# A nanobody against the copper chaperone PCu(A)C

Target, PCu(A)C from Deinococcus peraridilitoris: MAAALAAVSPQASAQVRTPTMSPLQLQPTANGVMLVTTMTPRGAADTLQRAFVARHATNMLLCDPRCKPVNELPLGNPTAFGPSTSHRVIVGGKFQPGQKLHFIMQFASGVSVVEAVVTPNAP

Starting nanobody binder: QVQLVESGGGLVQAGGSLRLSCAASGFTYSLYVVHWYRQAPGKEREWVAAIVEPYGFIHYADSVKGRFTISRDNAKNTVYLQMNSLKPEDTAVYYCNVQEYRGGSTSDNYWGQGTQVTVSS

Folding the sequences together gives this model.
């Protein structure tokens, strides 16, 4: 009797379609912290539609060279976030060194939860 | 560890409604995301909607906004996907997926077996 082992399991790793990100750093600003990372969309271009951190106001800015608040940030190729870039995400409030923040990032392609650690004194 | 059972799929006429359920058990950590994905024959798996617990943040794919609603019943540890105004293009196997975050750089992914939704014209 040949065992039919055709049972296909969908437990293969999820086809993650949200951008990859370099390790997340949080650089101090006058009124909070700024996200420092590089986001790389998968295959197609993507859009960061919202970024949340619980209990904190979050703003997305597009800068050229002056910054203005935007409702979404286009992502194409690798997109750098941080000071001296066109793409900025700022989290308002007071933070302690070593504090962990979970960003809930909503992309056109899906949702990612990523952890960053506040390092106000950059090494 | 986390076990997921989807239910509620079936055959429905275009314009109709279905409610999918994802019953989840075995959580170790408080921070997790429940996603709905779908996969039509010959297509890649497509993200549909998500709810981030414990905060209750909800996000939808553009193709389903205004028609689908994700919700959670805390007493039953069940996440629902209410699908209204269904179209033949919504025909797919729908999967519940949980990402559970233990902290640090890793998360664990858990998938259900899927439930078939067929929308006839």
């Amino acid at each position: 009797m040949a065992a039919a082992l055709a049972a296909v399991s969908p437990q293969a790793s999820a086809q993650v379609r949200t951008p990859t990100m370099s390790p997340l750093q949080l650089q101090p600003t006058a009124n909070g912290v700024m996200l420092v990372t590089t986001m790389t969309p998968r295959g197609a271009a993507d859009t960061l539609q919202r970024a949340f951190v619980a209990r904190h106001a979050t703003n997305m800015l597009l800068c050229d060279p002056r910054c203005k608040p935007v409702n979404e940030l286009p992502l194409g190729n690798p997109t750098a976030f941080g000071p001296s870039t066109s793409h900025r995400v700022i989290v308002g409030g007071k933070f302690q060194p070593g504090q962990k923040l979970h960003f809930i990032m909503q992309f056109a392609s899906g949702v990612s939860v990523v952890e960053a650690v506040v390092t106000p004194n950059a090494p | 560890q986390v076990q997921l059972v989807e239910s509620g799929g079936g055959l429905v006429q275009a314009g109709g409604s279905l409610r999918l359920s994802c019953a989840a058990s075995g959580f170790t950590y408080s921070l997790y995301v429940v996603h709905w994905y779908r996969q039509a024959p010959g297509k890649e798996r497509e993200w549909v909607a998500a709810i981030v617990e414990p905060y209750g943040f909800i996000h939808y794919a553009d193709s389903v906004k205004g028609r689908f609603t994700i919700s959670r019943d805390n007493a039953k540890n069940t996440v629902y996907l209410q699908m209204n105004s269904l179209k033949p293009e919504d025909t797919a196997v729908y999967y519940c997926n949980v990402q559970e975050y233990r902290g640090g750089s890793t998360s664990d992914n858990y998938w259900g077996q899927g439930t078939q939704v067929t929308v006839s014209s």

The site centred on target strands carrying F52, H102, I104, V111 and V113, with R17 on a nearby loop. The binder met it with its three CDR loops and part of its framework. Every structure, gain, loss and neutral result here was computed rather than measured. Numbering is sequential along each chain, with no antibody scheme. Replacements were made in the binder, each on the baseline, the best design up to that point.

## Trial 1: N109D

With N109D, the binder's predicted hold on the target tightened greatly. Neither side chain at this CDR3 position made steady contact, although the new negative charge may have suited the target's nearby R17. Elsewhere, binder V33 packed against target V111, and binder H35 and Y37 gained hydrogen bonds to the target backbone, while G104 lost its bond to target E115. This variant became the baseline.

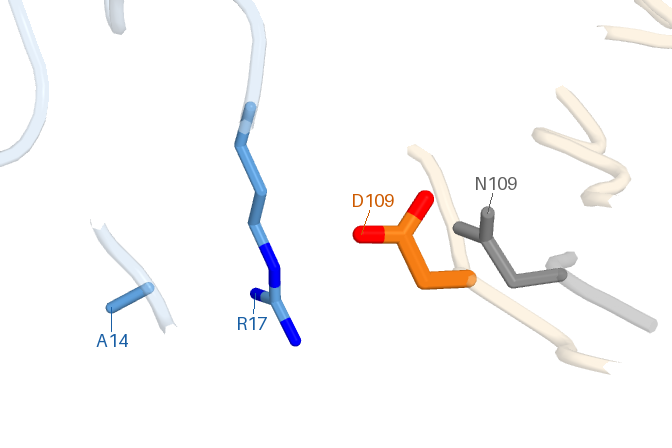
N109D near target A14 and R17, with the old side chain gray, the new one orange and target residues blue. These views use one predicted model apiece and draw its polar contacts as dashes; some don't hold up in repeat predictions, and the text doesn't count them.

## Trial 2: F57L

The F57L variant was predicted to bind far more loosely. In CDR2, phenylalanine had rested on target F52 and I104, whereas leucine reached only F52. Binder Y55 picked up I104, but the backbone of binder Y60 lost a hydrogen bond to target Q106. The baseline stood.

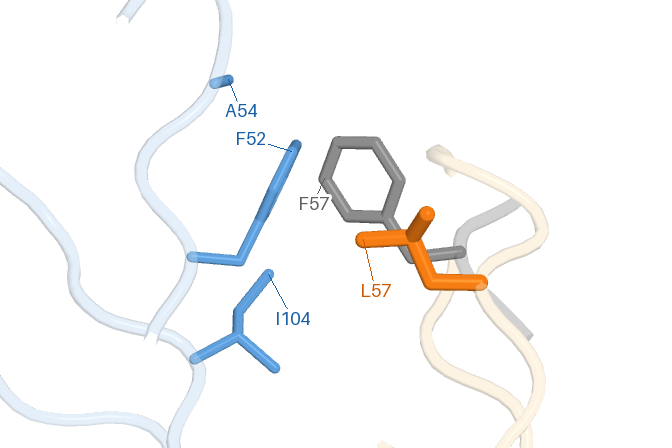
F57L beside target F52, A54 and I104.

## Trial 3: F57M and G103D

When the binder carried F57M and G103D, its predicted affinity fell. Methionine kept the packing on target F52 and I104, and position 103 in CDR3 had no steady contact before or after. The contacts did not explain the decline, and both replacements were dropped.

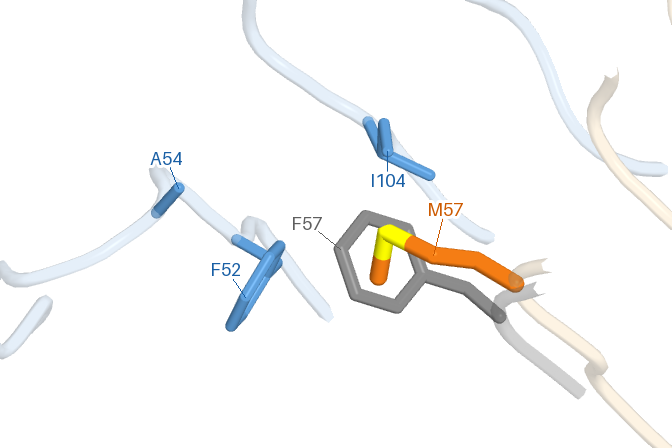
F57M beside target F52, A54 and I104.

## Trial 4: F57W

Once F57W was made, the binder was expected to grip more loosely than the baseline. Tryptophan retained target F52 and I104 and extended to A54, so covering more surface was evidently not enough here. It was not kept.

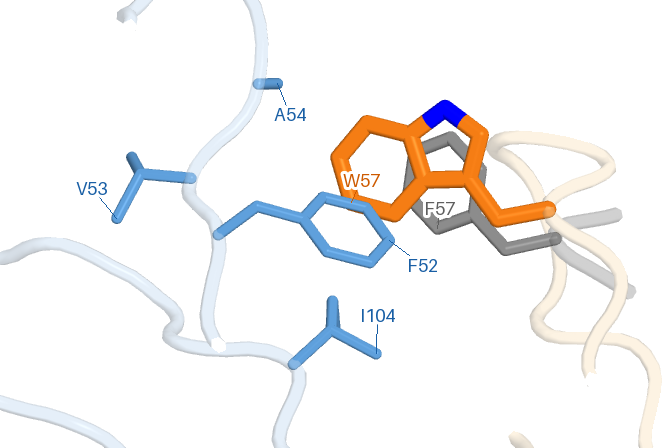
F57W among target F52, V53, A54 and I104.

## Trial 5: V34I

The modelled interaction was essentially unaffected by V34I. Neither residue at this CDR1 position steadily touched the target, which probably made the extra carbon harmless. Binder Y55 gained contact with target I104, but the baseline remained.

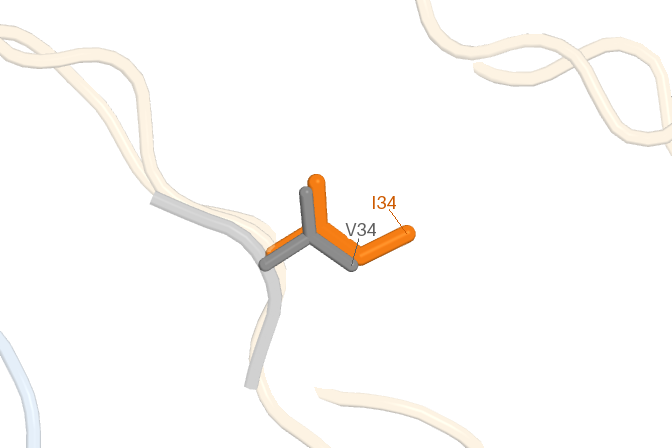
V34I, with no target residue close enough to be drawn.

## Trial 6: S105F

With S105F, the predicted hold was about the same. Serine in CDR3 had only grazed target V114, while phenylalanine lay against P23, L24 and V114, and binder Y55 again reached target I104. The added nonpolar contact brought no clear benefit and was not carried forward.

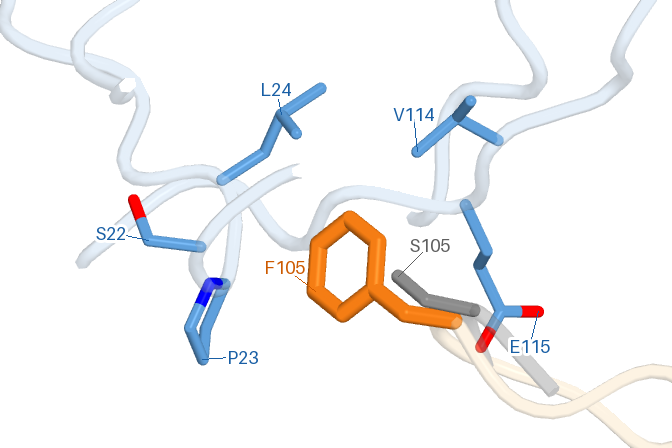
S105F near target P23, L24 and V114.

## Trial 7: F57S and D109E

The variant with F57S and D109E was predicted to bind more tightly. Serine only brushed target F52 and I104, while the longer glutamate reached target V16, where aspartate had made no steady contact. Binder Y55 packed on target I104 and binder S105 bonded to the backbone of target E115, though binder H59 lost its packing on target Q106. Neither replacement could be credited alone, but a large side chain at 57 was apparently dispensable. Both entered the baseline.

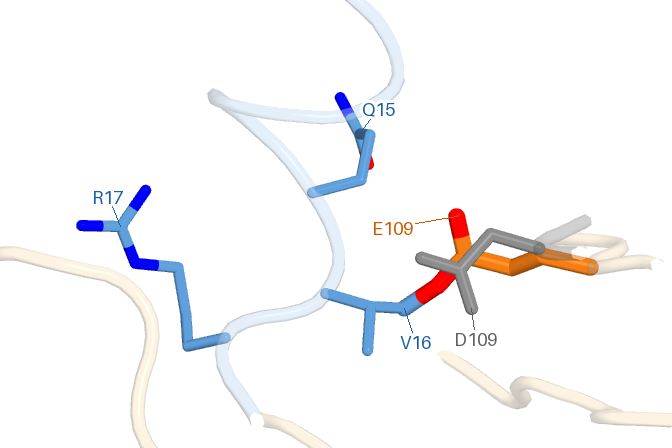
D109E beside target Q15, V16 and R17.

## Trial 8: L31D and S57M

When the binder carried L31D and S57M, its predicted affinity fell steeply. L31 in CDR1 had packed on target V113, and S57 had skimmed target F52 and I104, but the variant could not be placed reliably. A charge against valine was a plausible cause, although the two effects were not separated. Both were discarded.

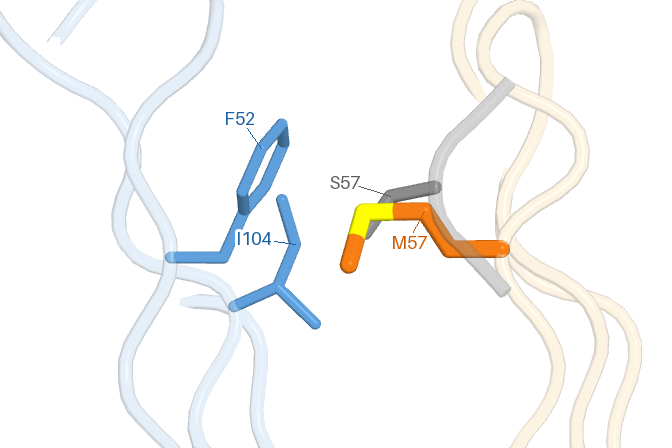
S57M near target F52 and I104.

## Trial 9: V52T

Once V52T was made, the binder was expected to grip more tightly than the baseline. This CDR2 residue changed partners from target I104 to V113. Binder V33 gained target S112 and V113, and binder Y55 gained target A54, while binder Y101 lost its contacts with target V113 and S105 lost its bond to target E115. Threonine resembles valine in size and branching, and its hydroxyl showed no bond to the target, so subtle repacking may have explained the gain. The variant became the baseline.

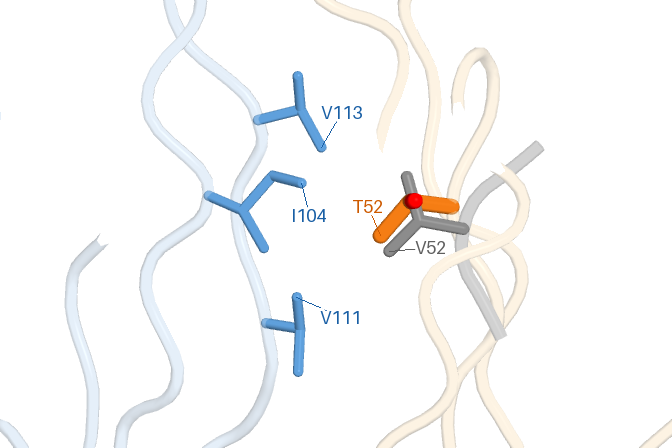
V52T among target I104, V111 and V113.

## Trial 10: Y101F and S105R

The modelled interaction suffered badly with Y101F and S105R, both in CDR3. Tyrosine had lain on target V114 and E115, whereas phenylalanine met S112. In the current baseline, serine bonded to the backbone of target M21 and packed on S22 and P23, but arginine scarcely reached M21. The binder shifted, losing contacts with target V111, S112 and V113. Neither replacement could be singled out, and neither was kept.

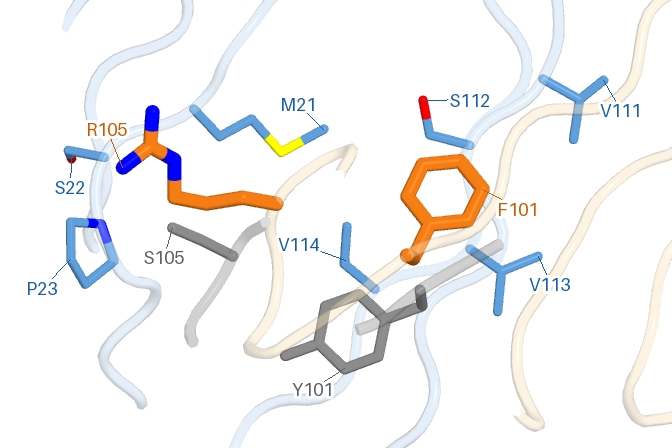
Y101F and S105R near target M21 to P23 and V111 to V114.

## Trial 11: Y55R

With Y55R, the predicted hold loosened sharply. The CDR2 tyrosine had packed on target A54, H102 and I104 and hydrogen-bonded to H102. With arginine, no dependable binding position emerged. A flexible, charged chain probably substituted poorly for a flat ring on this largely nonpolar patch. Tyrosine stayed.

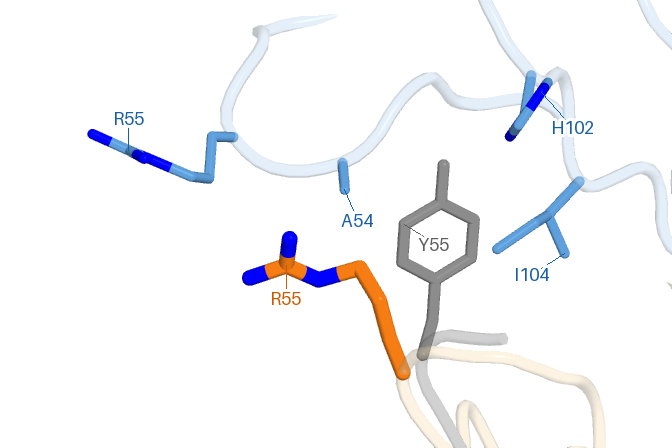
Binder Y55R, laid onto the baseline pose, near target A54, R55, H102 and I104.

## Trial 12: T52L

The T52L variant was predicted to bind much more loosely. Leucine touched target I104 as well as threonine's partner, V113. Binder Y101 regained target V113, but V33 and Y55 lost the packing they had acquired with V52T. Larger than either valine or threonine, leucine probably crowded its neighbours. Threonine stayed.

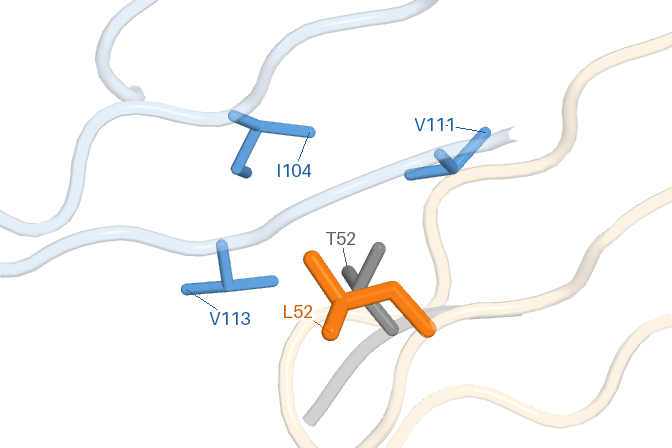
T52L among target I104, V111 and V113.

## Trial 13: E109L

When the binder carried E109L, its predicted affinity dropped severely. In the current baseline, glutamate packed against target R17 and formed a salt bridge with it. Leucine could offer no such pairing, and the variant had no reliable placement. Together with N109D, this suggested a preference for negative charge here. Glutamate was retained.

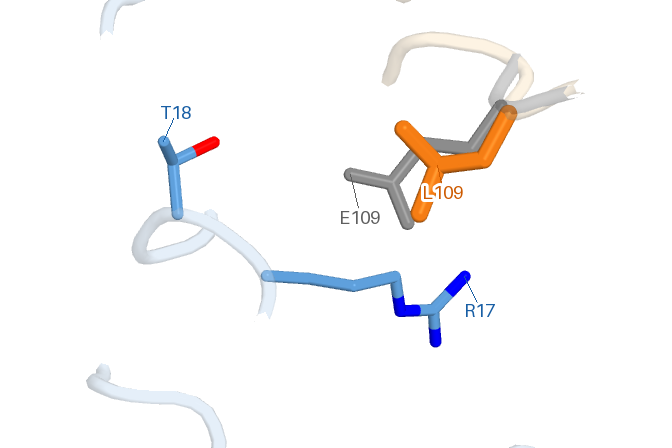
E109L, laid onto the baseline pose, beside target R17 and T18.

## Trial 14: Y101G

Once Y101G was made, the binder was expected to grip more loosely than the baseline. Glycine gave up the ring's packing on target V114 and E115, and binder S105 lost its packing on target S22 and P23. The tyrosine may therefore also have steadied CDR3, and it was retained.

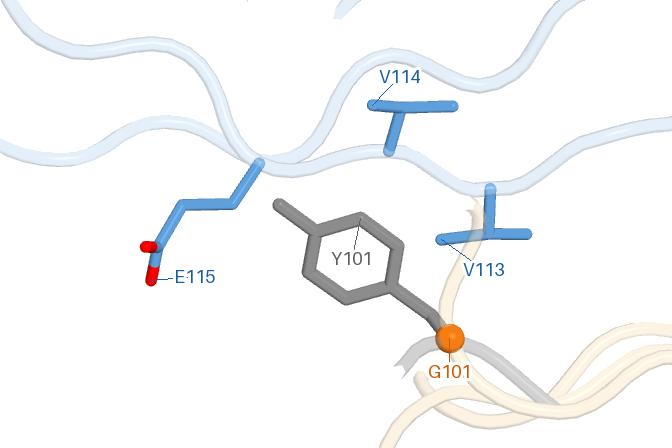
Y101G beside target V113, V114 and E115.

## Trial 15: L31V and H59W

The modelled interaction suffered heavily with L31V and H59W. Valine kept target V113 but lost H102. In CDR2, tryptophan added packing on target R50 and I104 but forfeited histidine's hydrogen bonds to R50 and Q106. Binder Q99 also lost its bond to target S112, and Y101 its contact with target E115. Either replacement could have been responsible, and both were dropped.

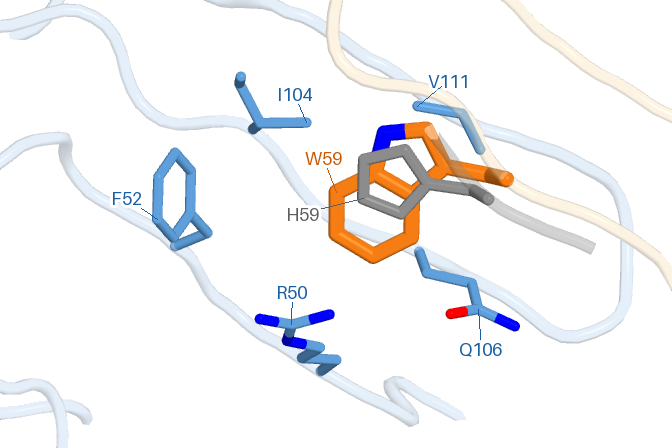
H59W among target R50, F52, I104, Q106 and V111.

## Trial 16: A50L

With A50L, the predicted hold weakened drastically. The small CDR2 alanine had sat against target V111, and with leucine the complex could not be modelled with confidence. There was probably too little room for a larger side chain. Alanine stayed.

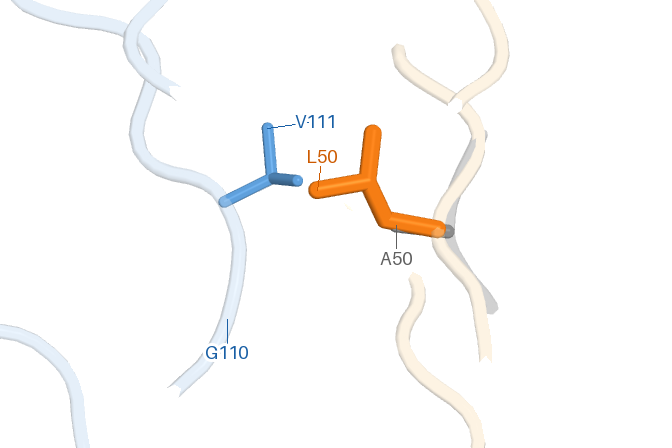
A50L, laid onto the baseline pose, against target G110 and V111.

## Trial 17: L31Q

The L31Q variant was predicted to bind far more loosely. Leucine had packed on target H102 and V113, but glutamine merely grazed target Q106 as the binder moved, shedding contacts with target V111, S112 and V114. A polar amide appeared ill suited to leucine's place, and the baseline stood.

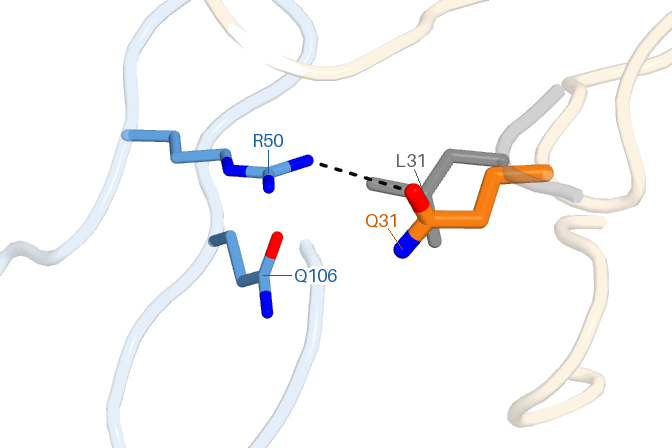
L31Q near target R50 and Q106, with the old binder laid onto the new pose.

## The final design and the target's preferences

The best design came from trial 9 and differed from the start by V52T, F57S and N109E. It was predicted to bind far better, with a confidently modelled interface.

Final binder: QVQLVESGGGLVQAGGSLRLSCAASGFTYSLYVVHWYRQAPGKEREWVAAITEPYGSIHYADSVKGRFTISRDNAKNTVYLQMNSLKPEDTAVYYCNVQEYRGGSTSDEYWGQGTQVTVSS

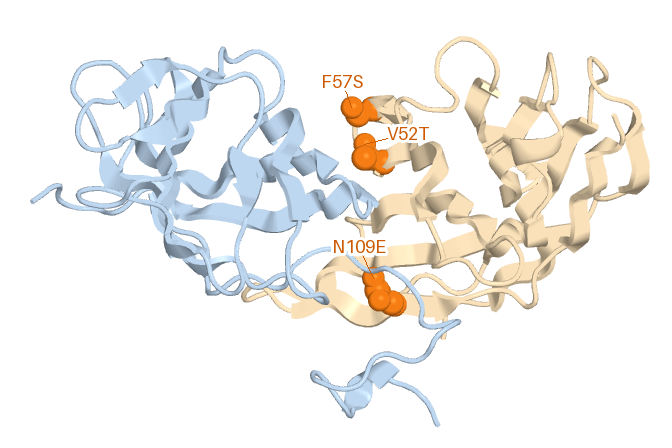
The final complex, with the target pale blue, the binder pale orange and side chains that differ from the start as orange spheres.

The predictions favored a close fit over the target's nonpolar strand surface around I104, V111 and V113. In the binder, this meant leucine at 31, a small alanine at 50, a compact threonine at 52 and tyrosine at 55, with another tyrosine at 101 against target V114 and E115. Binder V33, H35, Y37 and W47 also lined the interface, though they were never varied.

Around this core, the predictions favored an acidic residue at binder 109, facing target R17. Binder H59 supplied hydrogen bonds and a small serine sufficed at 57, although neither was tested in isolation. They argued against extra bulk at binder 50 and 52, a polar residue at 31, arginine at 55, glycine at 101 and loss of the charge at 109. Enlarging a side chain to touch more of this target did not in itself improve predicted binding.